Sequence changes in a minibinder against a DUF2218 protein

An isoleucine on a late β-strand stood out at this site, with side chains from two binder helices gathered around it. It belonged to the target, a DUF2218 domain-containing protein from Actinomycetaceae, whose sequence here may cover just one domain. All structures and binding effects below were predicted by computer, and none was measured.

Target: MESVATVTTSRAARYGKQLAAHMGRRISASWDGESGSLEFSDSCAVGLHASDEALTMSLKCPSDEIGHFESVIGRHLARFGAREALTVCWIRDDGSEGTTQGPFTPESKPAG

Starting binder: NSKMLKKKIAKLIKQLRKLLKKLPPGSPDYAFAASIISVLAKAAKRAKSPRVLLNILFQAKYLVREVSEMVKEERKERAKKKKKS

Predicted complex (target, then binder):
């Protein structure tokens, strides 16, 4: 199954780099300044592409896992972009309703 | 009103496929655009919810603008190379 999200922002390359760096602590991740990828498993990966107007994400994943990884990716991105109220809305190739993450409230520092 | 939304999306997909032909085959921009166009086209055929169709419509409209910018940048790069040669 495939799912795509386009997040409107002038900071797309910054968020793409940030997402790849954060996830790259635990999984195979790449970022070349405009495009990148996160490989969660042999069967689940997301491609990233930044333009001047948006970050576009293309997730390929088994259908029974697609909602989980939409949420993992989308929550991280929406938290990184909380100050501009980023919302991540996924569109699935099977026509079913994709998930939505964010917007999050800009965060004061956590207690721990 | 799903039928009307699907017709609008189909028109945009047709426009996107024409724009895609103006990108170099095998380029990263071609692969990116082709992948997204494929997902939106499949989603539009299969979606039943007007809410989902509206999301597809908005994403397709954005993608027309983005792929159009990719085509413009490709043409500018070719023009610069011709002037320097």
């Amino acid at each position: 199954m495939e799912s795509v999200a386009t997040v409107t922002t002038s900071r797309a390359a910054r968020y793409g780099k940030q997402l790849a760096a954060h996830m790259g602590r635990r999984i195979s991740a790449s970022w070349d300044g405009e495009s990148g990828s996160l490989e969660f498993s042999d069967s689940c990966a997301v491609g990233l592409h930044a333009s001047d107007e948006a970050l576009t994400m293309s997730l390929k994943c088994p259908s029974d896992e697609i909602g989980h990884f939409e949420s993992v990716i989308g929550r991280h991105l929406a938290r990184f972009g909380a100050r501009e109220a980023l919302t991540v809305c996924w569109i699935r190739d099977d026509g079913s309703e994709g998930t939505t993450q964010g917007p999050f409230t800009p965060e004061s520092k956590p207690a721990g | 009103n799903s039928k009307m939304l699907k017709k609008k999306i189909a028109k945009l997909i047709k426009q996107l496929r024409k724009l895609l032909k103006k990108l170099p085959p095998g380029s990263p921009d071609y692969a990116f655009a082709a992948s997204i166009i494929s997902v939106l086209a499949k989603a539009a055929k299969r979606a039943k919810s007007p809410r989902v169709l509206l999301n597809i419509l908005f994403q397709a409209k954005y993608l027309v603008r983005e792929v159009s910018e990719m085509v413009k940048e490709e043409r500018k790069e070719r023009a610069k190379k011709k002037k320097k040669s």

That isoleucine, I91, met L40 from the binder's second helix and N55, I56 and Q59 from its third. The 85-residue binder also covered the strands bearing target V4, T6, H49 and T56, and an acidic loop running from D93 to E97. Each mutant was built from and compared with the reference, the best design up to that point.

1. With F32T and A43N made together, recognition of the target was predicted to deteriorate sharply. Both positions lay in the second helix, where F32 had rested on target H49 and T56, and A43 had formed a backbone-to-backbone hydrogen bond with target D93. The mutant could not be placed reliably, so the loss could not be divided between the changes.

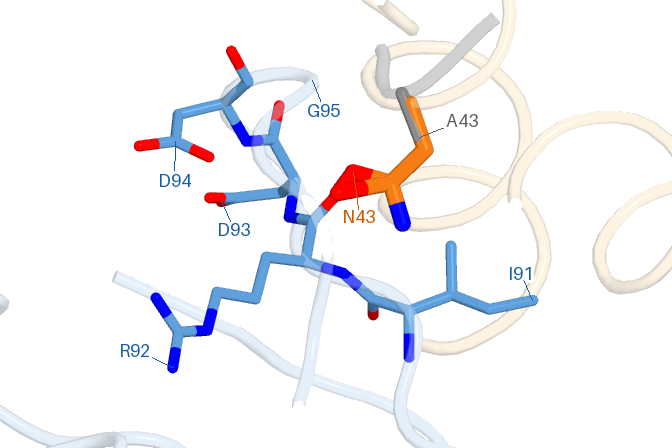
A43N beside target I91, R92 and D93, with the old side chain gray, the new one orange and target residues blue. Here and below, any dashes link polar atoms that lie close in one sampled model; the text goes by what most predictions agree on, which may be fewer bonds.

2. In silico, N55V with I56Y lowered affinity greatly. Both original side chains, in the third helix, had leaned on target I91. No trustworthy complex emerged to show the new contacts. A tyrosine may have been too large for the space beside I91, although the valine could also have contributed. The starting design remained the reference.

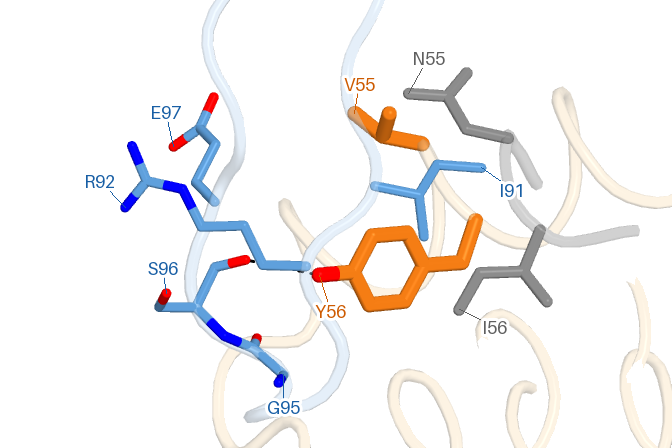
I56Y and N55V near target I91, R92 and E97.

3. Our model estimated that N55F with Q59Y greatly diminished binding. Position 55 moved from target I91 to C89. Y59 lay across target V4, A5, T6 and I91, but lacked the glutamine's hydrogen bond to T6. Broader aromatic coverage apparently did not make up for the fit of the smaller amides.

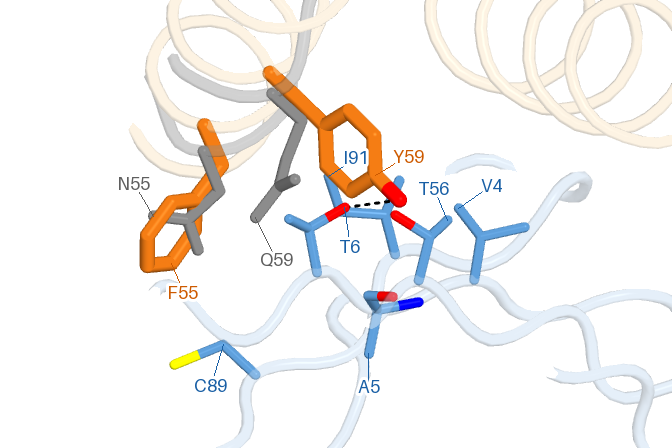
Q59Y and N55F with target V4, T6, C89 and I91.

4. Against the target, the A43S, Y62F form was predicted to perform worse than the reference. S43 hydrogen-bonded to the backbone of target R92, replacing the alanine's backbone link to D93. In the third helix, F62 still touched target T6, E53 and A54 but had no hydroxyl to bond with S51. Binder F32 gained contact with target G47 and M57, yet the pair was dropped.

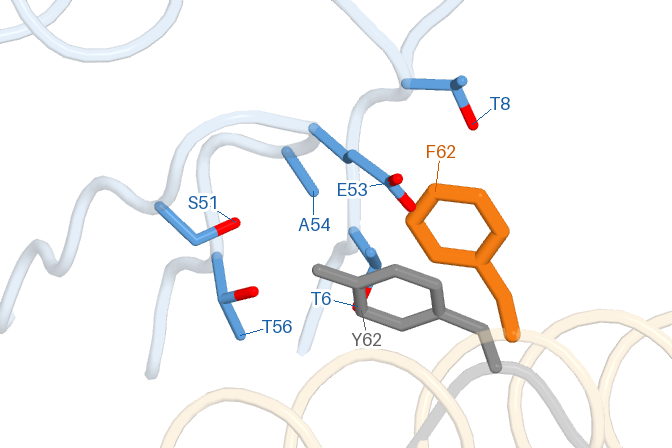
Y62F among target T6, S51, E53 and A54.

5. For F32T combined with A43M, the forecast was a steep decrease in affinity. As in mutant 1, the ring over target H49 and T56 was removed while the alanine beside D93 was enlarged, and again the binding geometry was uncertain. A greasy replacement at 43 served no better than a polar one in this pairing.

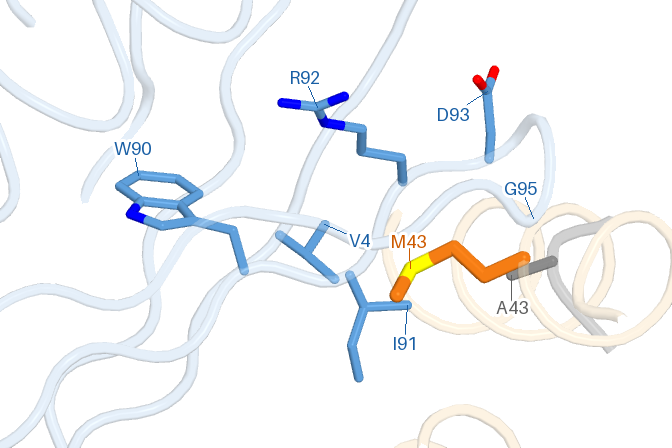
A43M, laid onto the earlier design's pose, near target I91, R92 and D93.

6. When K42Q and V52N were made, modelled recognition deteriorated badly. In the second helix, Q42 still touched target D93 but carried no positive charge. In the third, N52 exchanged the valine's contact with target E97 for hydrogen bonds to the backbone of G95 and S96. Meanwhile binder A43 lost its bond to D93 and binder A47 left G95, suggesting that the new bonds came at the expense of the existing fit along the loop.

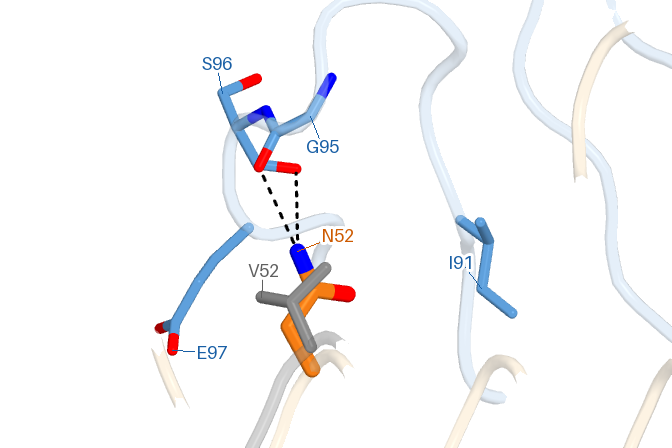
V52N beside target G95, S96 and E97.

7. In silico, F32T with V39S cut affinity severely. V39, in the second helix, had nestled against target E2, V4 and D93. Both changes swapped a hydrophobic side chain for a small hydroxyl-bearing one, plausibly stripping the helix of much of its nonpolar grip. The mutant had no dependable pose in which to check this.

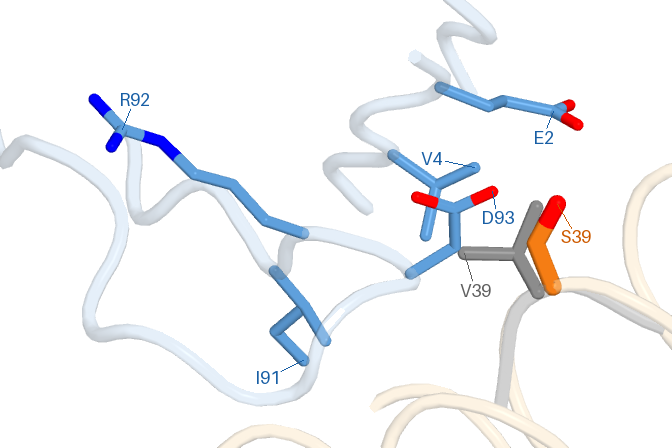
V39S near target E2, V4 and D93.

8. Our model estimated that K42R with A43P weakened binding drastically. Both original residues had engaged target D93, and no credible arrangement was found for their replacements. Proline was the likelier cause on chemical grounds, since it lacks a backbone NH and tends to distort a helix. The starting design was still the reference.

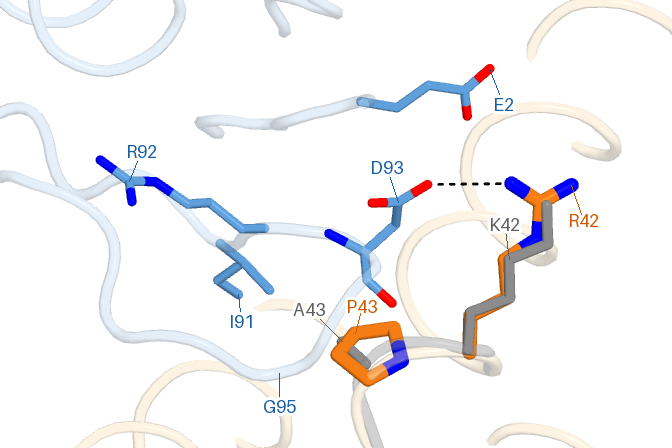
A43P and K42R near target E2, R92 and D93.

9. The K42R, E66W form performed better than the reference in the prediction. Where lysine had merely rested against target D93, R42 formed salt bridges with both E2 and D93, a task suited to its broad guanidinium group. In the third helix, E66 had only grazed target H49, S51 and T56, whereas W66 settled on H49. Binder F32 also extended its contact to target G47, M57 and S58. Neither change was tested alone, and both were carried into the new reference.

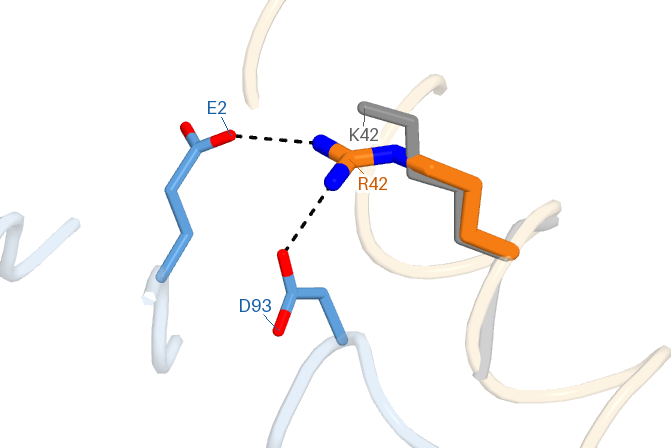
K42R with target E2 and D93.

10. With S49T and W66F, affinity was expected to decrease. Binder position 49, in a loop, made no lasting contact as either residue. F66 reached target S51 and T56 as well as H49, and binder D29 gained a hydrogen bond to H49. However, binder F32, A47 and Y62 lost touch with target S58, G95 and T6, respectively. These mixed shifts offered no clear explanation, and the reference stood.

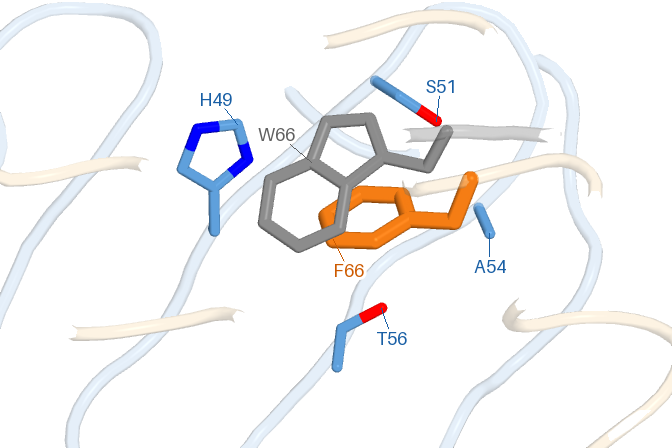
W66F beside target H49, S51 and T56.

11. Once F32T and R42Y were introduced, predicted recognition fell a long way. The phenylalanine had spanned target G47 to H49 and T56 to S58, but threonine reached only H49. Y42 stayed against target D93 without the salt bridges to it and E2. New hydrogen bonds, from binder D29 to H49 and binder S35 to E2, apparently could not offset losing both the ring and the charge.

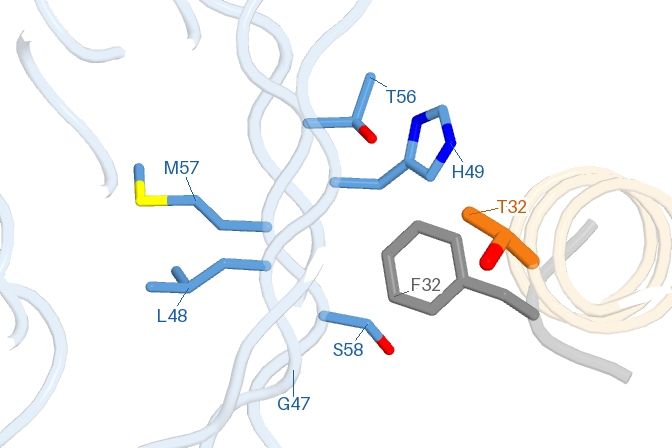
F32T over target G47 to H49 and T56 to S58.

12. In silico, F32N with Q59Y lowered affinity. N32 only brushed target H49, T56 and S58, leaving most of the ring's patch uncovered. In this reference Q59 had hydrogen-bonded to both the backbone and side chain of target T6, while Y59 retained just the contact with I91. Either loss could have mattered.

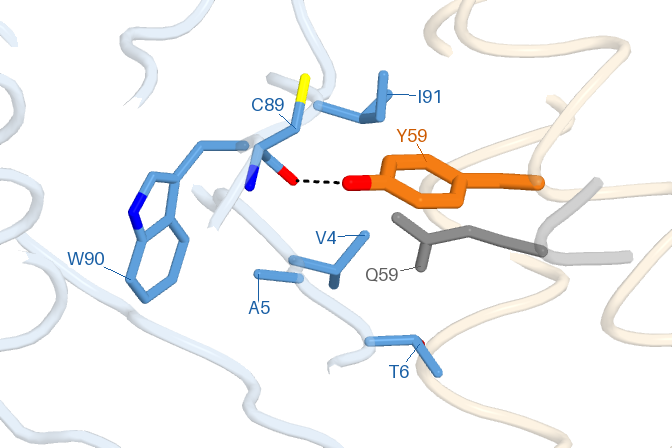
Q59Y near target A5, T6 and I91.

13. Our model estimated that F32V with I36L diminished binding. V32 touched only target H49, so a hydrophobic residue without the ring's reach did not reproduce its coverage. One helical turn along, L36 kept the isoleucine's contacts with target V4 and T56 but not S58. Binder Q59 also lost its bond to the T6 backbone. The design from mutant 9 remained the reference.

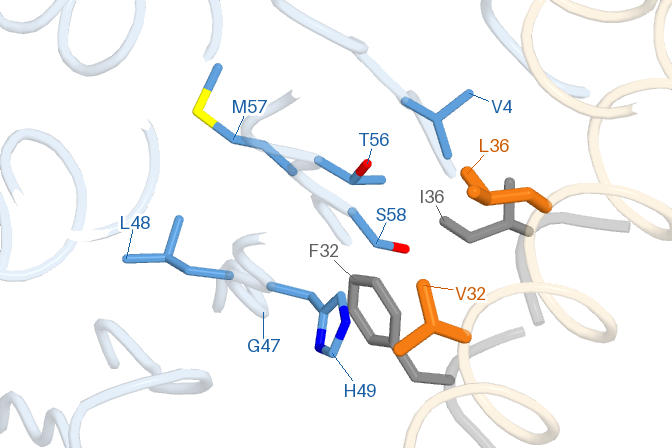
F32V and I36L with target V4, H49, T56 and S58.

14. Against the target, the Y62Q, W66V form was computed to outperform the reference. Q62 gave up the tyrosine's contacts with target T6, E53 and A54 and its bond to S51, and instead hydrogen-bonded to T8. V66 only skimmed the surface around target H49, which binder M70 now touched. Binder Q59 lost its bond to the T6 side chain, and binder E69 approached the like-charged target D52. The contacts did not readily explain the gain, though smaller side chains may have let the third helix seat more comfortably. This mutant became the reference.

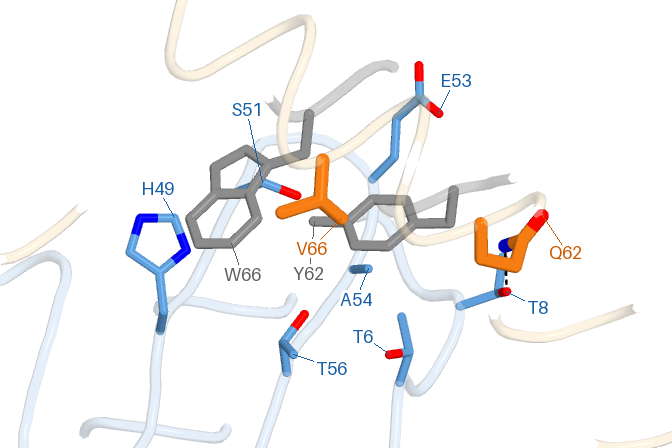
Y62Q and W66V near target T6, T8, H49 and S51.

15. In the case of F32N with I36F, the calculation pointed to decreased affinity. N32 kept only target H49 from the phenylalanine's patch. F36 held on to target V4 and T56 and added A5 and T6, but left S58. A ring at 36 thus covered different ground and did not appear to substitute for one at 32.

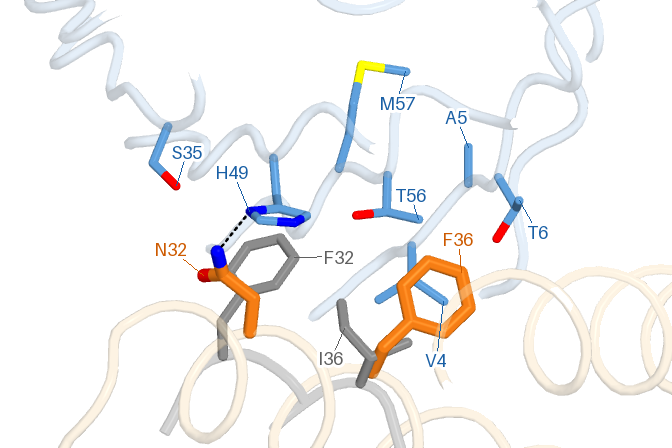
I36F and F32N with target V4, T6, H49 and T56.

16. With I36F and N55K in place, recognition was predicted to deteriorate markedly. F36 again traded target S58 for A5. K55 left target I91 for C89 and formed a salt bridge with E97, while binder Q59 and Q62 gained contacts with T6. As in mutant 3, a larger residue at 55 moved off I91, which may have cost more than the salt bridge returned, although F36 could have shared the responsibility.

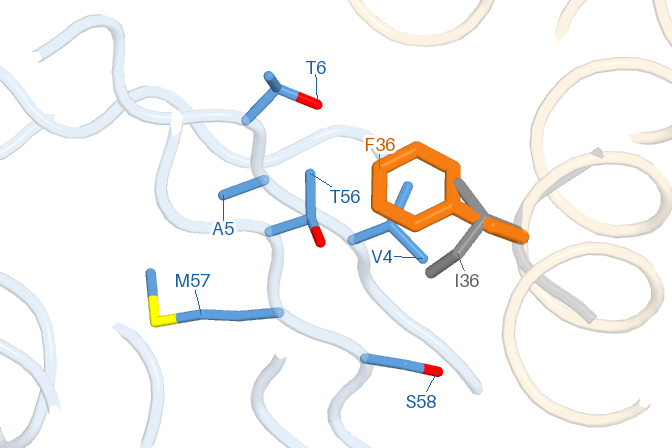
I36F among target V4, A5, T56 and S58.

17. In silico, V39L with V66A reduced affinity. L39 kept the valine's contacts with target E2, V4 and D93 and added S3, but binder I36 lost target T56, perhaps because the longer side chain nudged the helix. A66 retained only a glancing contact with target S51. Neither change was carried forward.

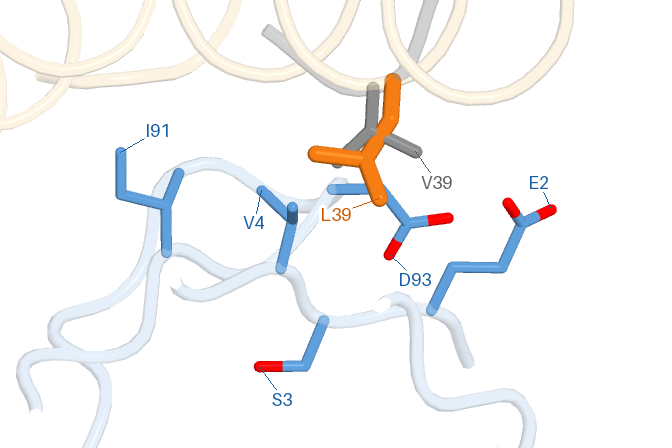
V39L beside target E2, S3, V4 and D93.

18. Our model estimated that D29Y with M70A left binding about the same. Early in the second helix, Y29 removed a negative charge from near target E34 and lay against H49. In the third helix, A70 gave up the methionine's contact with that histidine. The effects may have cancelled, or both may have been small. The reference was kept.

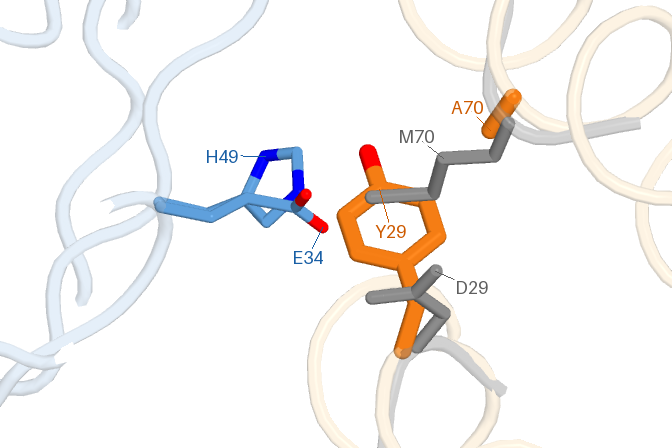
D29Y and M70A near target E34 and H49.

The best design overall was mutant 14, which differed from the start by K42R, Y62Q and E66V. It was predicted to bind far better than the starting design, with a confidently modelled interface.

Final binder: NSKMLKKKIAKLIKQLRKLLKKLPPGSPDYAFAASIISVLARAAKRAKSPRVLLNILFQAKQLVRVVSEMVKEERKERAKKKKKS

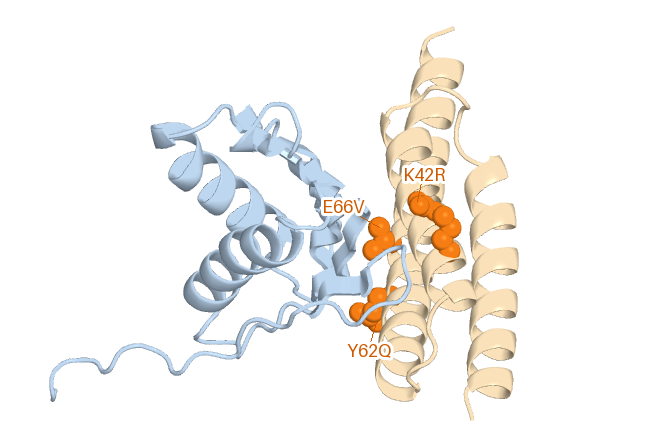
The whole final complex, with the target pale blue, the binder pale orange and the side chains that differ from the start as orange spheres.

Since every mutant carried two changes, the preferences at single positions were inferences. Along the second helix, the predictions favored phenylalanine at 32 over the target's H49 and T56 strands, followed by β-branched I36 and V39 against target V4. At the acidic end of the site, they favored arginine at 42, bridging target E2 and D93. Alanine at 43 and R46 held the D93 backbone, while binder R51 paired with target E97 and V52 lay against it.

Around target I91, the favored design kept L40, N55, I56 and Q59, the last hydrogen-bonding to the target backbone at T6 and C89. Further along the third helix, the predictions preferred glutamine at 62, bonding to target T8, together with valine at 66, over a pair of aromatics. Binder positions 29 and 70 tolerated a joint change.

The predictions argued against shrinking F32, replacing A43, removing the positive charge at 42, or adding bulk at 36, 39 and the positions around I91. Extra contacts were not enough in themselves: new hydrogen bonds and even a salt bridge appeared in mutants that disturbed these core positions and were predicted to bind much less well.